# Mutating a minibinder against a bacterial DUF4442 domain-containing protein

Target, a DUF4442 domain-containing protein: MVIDARRIEALWRRLAPLPGGGRIFGWLLGRAVPYSGSIRPRVLELEPGRAVVAIRDRRRLRNHFRSLHALALANVAELAAGLAMTLALPAGTRGIPVRLEMDYLKKARGRVVADGRASPPRQVTGDTESTATAELSDEAGDVVARGVVIWQLTPREP

Starting binder: SPEEDNRIFLRMLRTIIELGIAKRRLKEAAEDGGEGADFIEAIDEEIDRSMEALFDFIDAIDQ

Predicted starting complex, target first:
Amino acid sequence: MVIDARRIEALWRRLAPLPGGGRIFGWLLGRAVPYSGSIRPRVLELEPGRAVVAIRDRRRLRNHFRSLHALALANVAELAAGLAMTLALPAGTRGIPVRLEMDYLKKARGRVVADGRASPPRQVTGDTESTATAELSDEAGDVVARGVVIWQLTPREP
Amino acid sequence: SPEEDNRIFLRMLRTIIELGIAKRRLKEAAEDGGEGADFIEAIDEEIDRSMEALFDFIDAIDQ
Repeated sequence: MVIDARRIEALWRRLAPLPGGGRIFGWLLGRAVPYSGSIRPRVLELEPGRAVVAIRDRRRLRNHFRSLHALALANVAELAAGLAMTLALPAGTRGIPVRLEMDYLKKARGRVVADGRASPPRQVTGDTESTATAELSDEAGDVVARGVVIWQLTPREP
Repeated sequence: SPEEDNRIFLRMLRTIIELGIAKRRLKEAAEDGGEGADFIEAIDEEIDRSMEALFDFIDAIDQ
């Protein structure tokens, strides 16, 4: 199944008003992108250039120090940043992530919220790099990690 | 109409959710020593087909 920005946006528009819509959206997205589903994301906000995604502190996501595993944090960071970017891409543009950089700043325990942001160019006429970011916070409001995702953008029509 | 489109969307969504619940219950039964791998695979295939139909419907009403 192919899922693109138009389908993602249309699905979110119909799910966001529903009770539990963010969890339903996360589950459906996990069917389309199975690796993302392993963290059981809940989407809280979604619009072009911004995506807010939560994950819970679950035993299967913890390292042996009883903190959320670095790969789980990277996964949610990439998901939030990627959703923000994908929805903000101008028409006729395709993008692919080519680099993920993570800074781990604090042991992550409890619920973590990733605030993903992206501002791609309004028009892409040749190969262009654009950056998406995610800032991950715990329940106390402390930033536990930051992600920077470098995207390569290209015009879609050959 | 927008109201009818929303009703159809919700019905399709409910079907997908019910299949997901059925899959989870079947997986729990299989872990208790039952067999169910073929049924689980069939449910997964039906979920995938139902999701494709849902997206096709969204495409059609968004035009």

All structures and binding outcomes here are computed predictions, with no experiment behind them.

## Design 1

Would S50R+M51I bind better or worse than the starting binder? Binder S50 has no steady target contact, while M51 rests against target M1, L28 and R31.

Better, by prediction, so it becomes the incumbent, the design that later mutations build on. R50 makes no steady contact and I51 keeps the same partners. Stiffer isoleucine or helix-friendly arginine could be responsible.

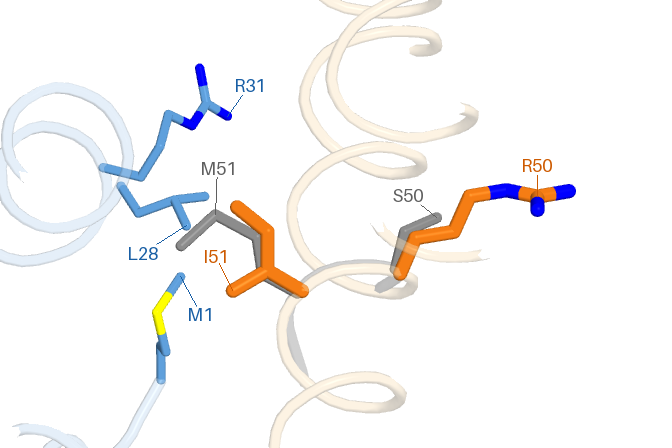
S50R+M51I beside target M1, L28 and R31, with old side chains gray, new ones orange and target residues blue. The close-ups each come from a single predicted structure, whose polar contacts are dashed; only those that persist from model to model count as bonds in the text.

## Design 2

Is binding worse or better with L13V+D48E? Binder L13 lies against target L15, and D48 forms a salt bridge with target R31.

Worse, in the model. V13 only grazes target I24, and E48 loses the bridge. Binder I16 gains target L28, but D44 loses its backbone hydrogen bond with R31. Side-chain length may matter at either site.

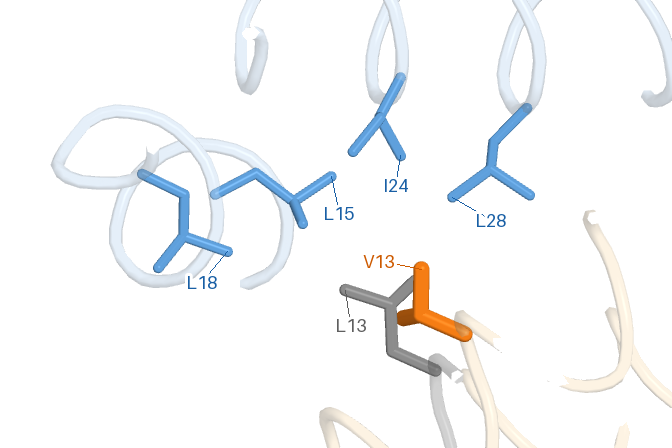
L13V among target L15, L18, I24 and L28.

## Design 3

Does D48W+F55D raise affinity? Binder D48 pairs with target R31, and F55 covers target M1, I3, R7 and L11.

No, predicted affinity falls sharply, and no reliable binding arrangement emerges. Removing a salt bridge while putting charge on a largely nonpolar patch is probably too costly.

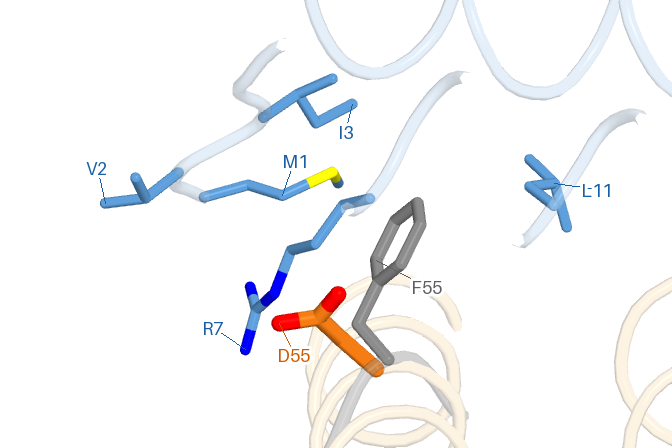
F55D laid onto the incumbent's pose, near target M1, V2, I3, R7 and L11.

## Design 4

How does F9E+I47V affect affinity? Binder F9 nestles against target L11, R14 and L15, and I47 against target R31.

Computed affinity drops greatly, and the binder cannot be placed with confidence. Glutamate likely suits the target's leucines poorly, though the shorter valine may contribute.

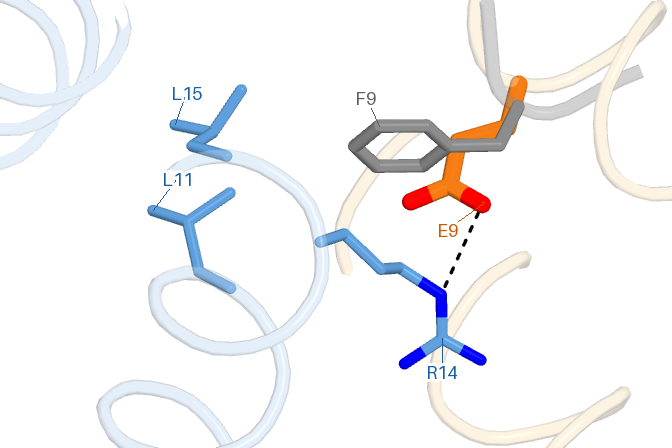
F9E beside target L11, R14 and L15.

## Design 5

Does R24A+D48H lose or gain affinity relative to the incumbent? Binder R24 has no lasting target contact, while D48 bridges to target R31.

It loses predicted affinity. A24 also lacks a partner, H48 merely brushes target M1, and binder E52 loses its salt bridge with target R7. Weaker charge pairing is the likely cause.

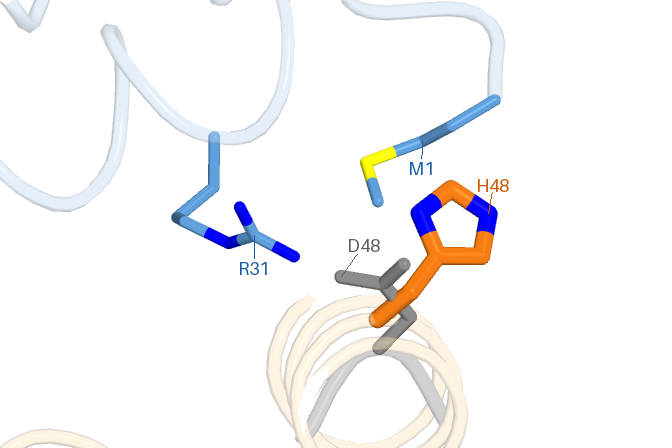
D48H with target M1 and R31.

## Design 6

Would N6R+F55L bind better or worse than the incumbent? Binder N6 has no steady partner, while F55 contacts target M1, I3, R7 and L11.

Better, by prediction, and both mutations are kept. Binder R6 grazes target L18, and L55 retains only target M1 and R7. These contacts do not explain the gain, and neither mutation can be credited alone.

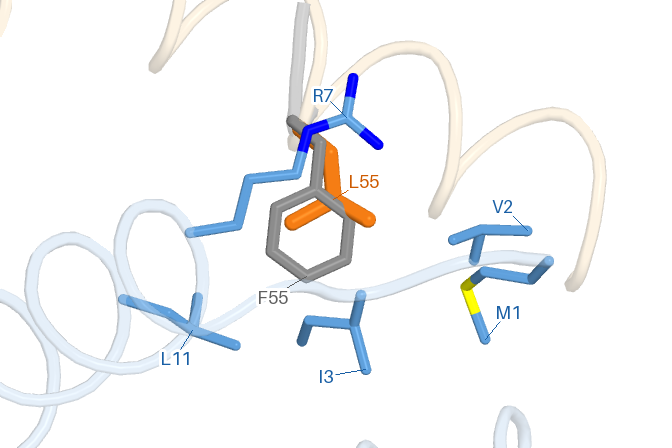
F55L near target M1, V2, I3, R7 and L11.

## Design 7

Is binding worse or better with L13I+L55V? Binder L13 meets target L15, and L55 meets target M1 and R7.

Much worse, in the model. I13 adds target I24, but V55 loses target M1. Binder E52 and I58 pick up target M1 and A10 respectively, yet E52 and D56 both lose their bridges to target R7. The new packing apparently cannot replace those charge pairs.

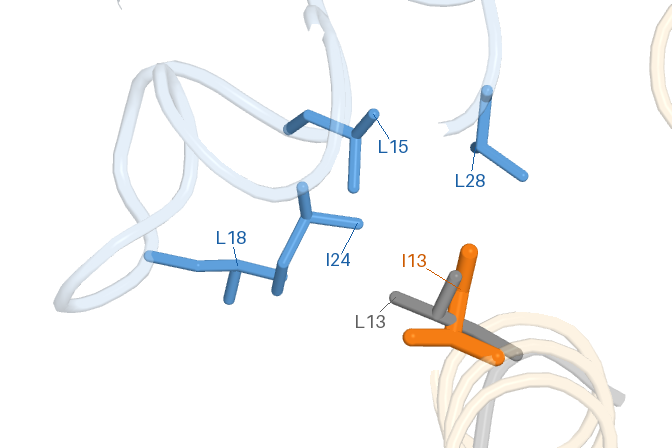
L13I among target L15, L18, I24 and L28.

## Design 8

Does F9L+I61K raise affinity? Binder F9 spans target L11, R14 and L15, and I61 leans on that same arginine.

No, it greatly reduces expected affinity. L9 keeps only target R14, which K61 hardly reaches, although binder L55 gains target I3 and I58 gains target A10. Leucine seems too small to replace the ring, and lysine may repel the arginine.

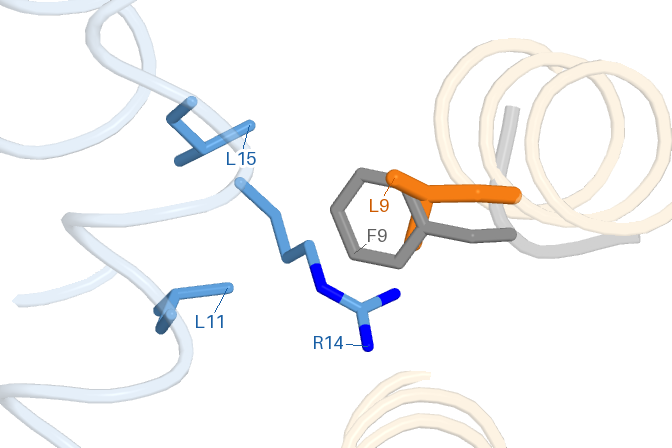
F9L beside target L11, R14 and L15.

## Design 9

What does I16M+G20S do to affinity? Binder I16 sits against target W27, which G20 only brushes.

Computed affinity decreases steeply. S20 now presses on the tryptophan while M16 scarcely meets it, and binder L13 replaces I17 against target I24. A side chain at position 20 may crowd the ring, or flexible methionine may fit it poorly.

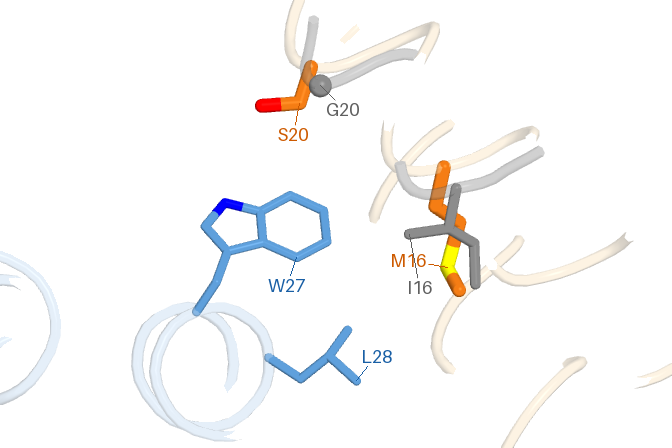
I16M+G20S with target W27 and L28.

## Design 10

Does L13F+K23E lose or gain affinity? Binder L13 touches target L15, and K23 sits near the similarly positive target R31.

It loses predicted affinity. F13 reaches target L15, L18 and I24, and E23 forms a salt bridge with target R31. Both look favorable, so the contacts leave this loss unexplained.

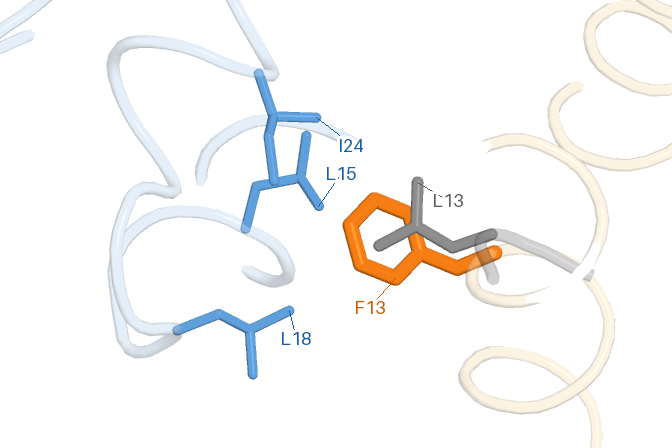
L13F among target L15, L18 and I24.

## Design 11

Would F9I+I51T bind better or worse than the incumbent? Binder F9 contacts target L11, R14 and L15, and I51 contacts target M1, L28 and R31.

Far worse, by prediction. I9 holds only target R14, and T51 only target M1. Smaller side chains, one of them polar, probably leave both nonpolar patches poorly covered.

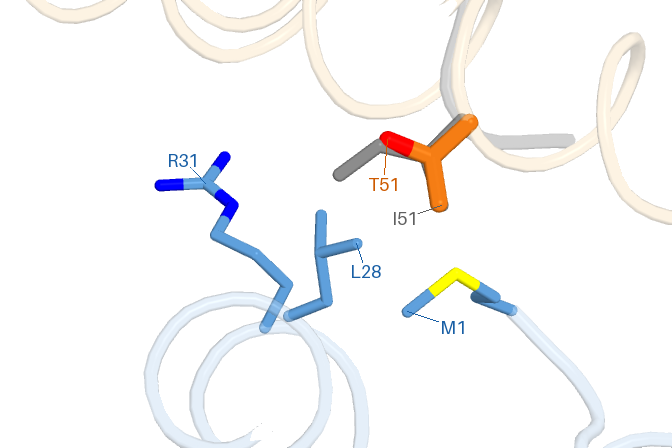
I51T beside target M1, L28 and R31.

## Design 12

Is binding worse or better with I16L+E52R? Binder I16 rests on target W27, and E52 pairs with target R7.

Much worse, in the model. L16 only skims target W27 and L28, and R52 lies against target M1 with no salt bridge. Binder F9 loses target L11, and L55 trades target M1 for I3. Charge reversal near an arginine and looser packing may both contribute.

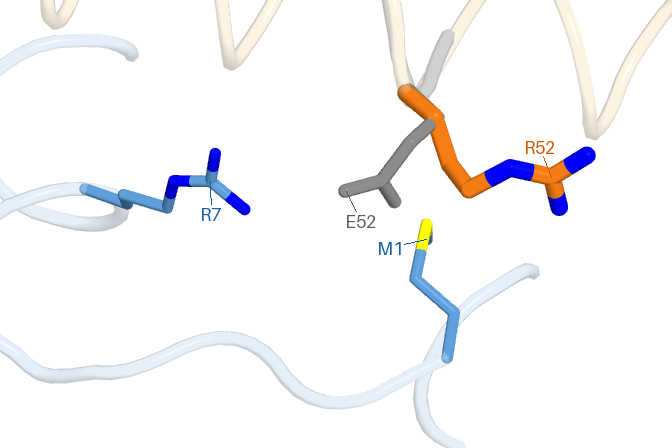
E52R with target M1 and R7.

## Design 13

Does M12R+T15I raise affinity? Both binder residues lie in the first helix, without steady target contact.

Yes, predicted affinity improves, and this becomes the incumbent. Neither new side chain steadily touches the target, so any benefit is presumably indirect, perhaps through the helix that carries binder F9, L13 and I16.

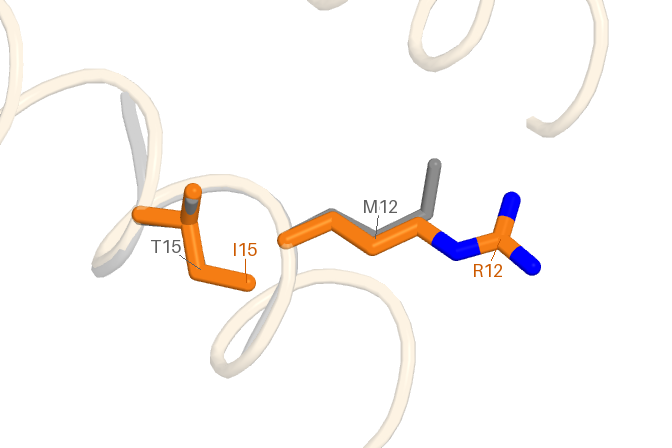
M12R+T15I, with no target residue close enough to draw.

## Design 14

How does I43L+D44N affect affinity? In the binder's second helix, I43 has no steady target partner, while D44 holds target R31 through a salt bridge and a backbone hydrogen bond.

Computed affinity falls greatly, with no dependable placement of the binder. Asparagine is similar in shape to aspartate but uncharged, so the missing salt bridge is a plausible cause.

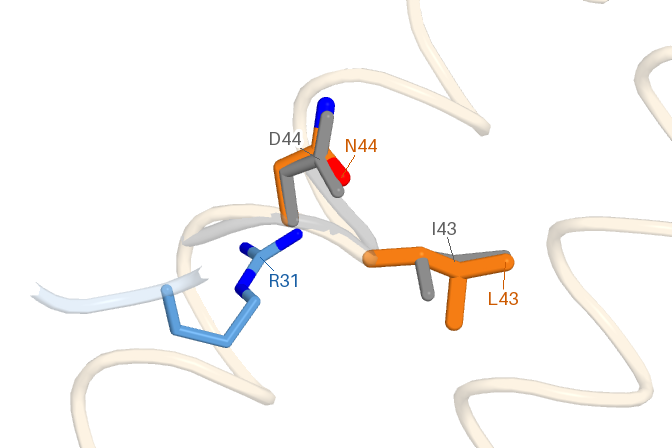
I43L+D44N laid onto the incumbent's pose, near target R31.

## Design 15

Does D44N+I61V lose or gain affinity? Binder D44 pairs with target R31, and I61 by now only grazes target R14.

It loses a great deal of predicted affinity, and the binding arrangement is again uncertain. With so little contact at position 61, suspicion falls on D44N.

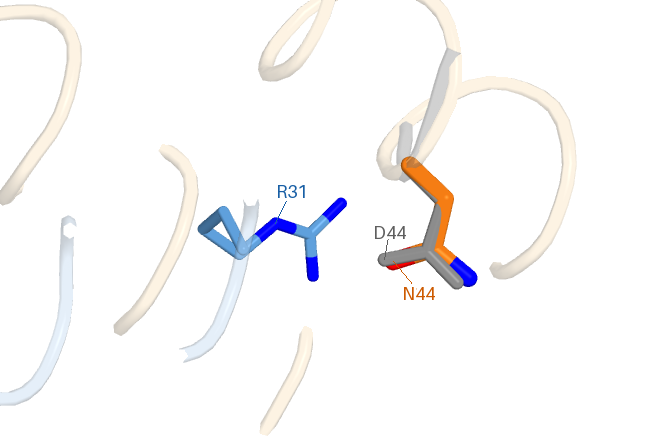
D44N overlaid on the incumbent's pose, beside target R31.

## Design 16

Would I21R+D44N bind better or worse than the incumbent? Binder I21, in the first helix, has no steady target contact, while D44 engages target R31.

Far worse, by prediction, with no trustworthy pose. D44N is never tested alone, but the same result with three different companions suggests that this charge is important.

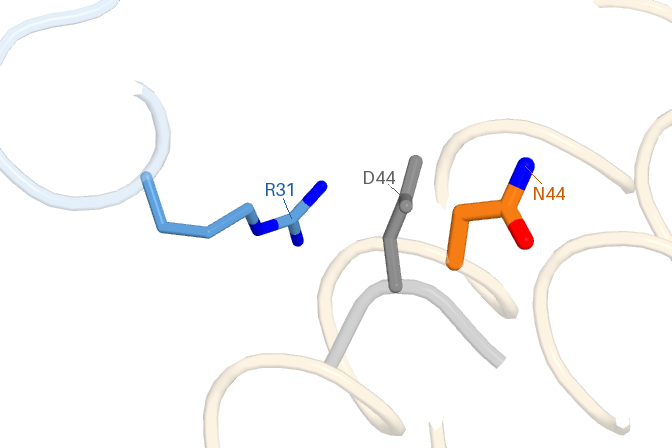
D44N set onto the incumbent's pose, with target R31.

## What does this target want from a binder?

The best is design 13, which carries N6R+M12R+T15I+S50R+M51I+F55L. It has a confidently modelled interface and is predicted to bind far better than the start.

Its sequence: SPEEDRRIFLRRLRIIIELGIAKRRLKEAAEDGGEGADFIEAIDEEIDRRIEALLDFIDAIDQ

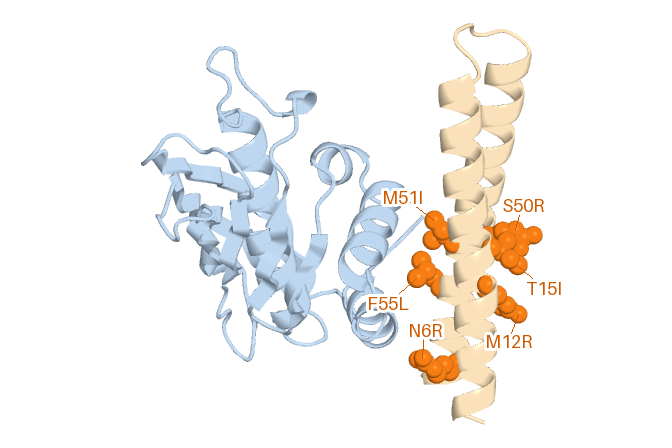
The final complex, with the target pale blue, the binder pale orange and side chains that differ from the start as orange spheres.

The predictions favor acidic side chains along the binder's second helix, facing the target's arginines. Binder D44 and D48 pair with target R31, E52 and D56 with target R7, D59 with target R6 and R7, and D62 with target R13 and R14.

They also favor well-fitted nonpolar side chains. On the first helix, aromatic F9 covers target L11, R14 and L15, while binder L10, L13, I16 and I17 meet target L18, L15, W27 and I24 respectively. On the second, I47 lies against target W27 and R31, I51 against target M1, L28 and R31, L55 against target M1 and R7, and I58 against target L11 and R14.

Because the mutations come in pairs, individual blame is uncertain. Still, the predictions argue against neutralizing binder D44, replacing D48, reversing the charge of E52, removing the F9 ring, reshaping L13 or I16, or placing small or polar residues at positions 51 and 55. Extra contacts alone do not ensure better predicted binding, and positions outside the interface can be worth varying.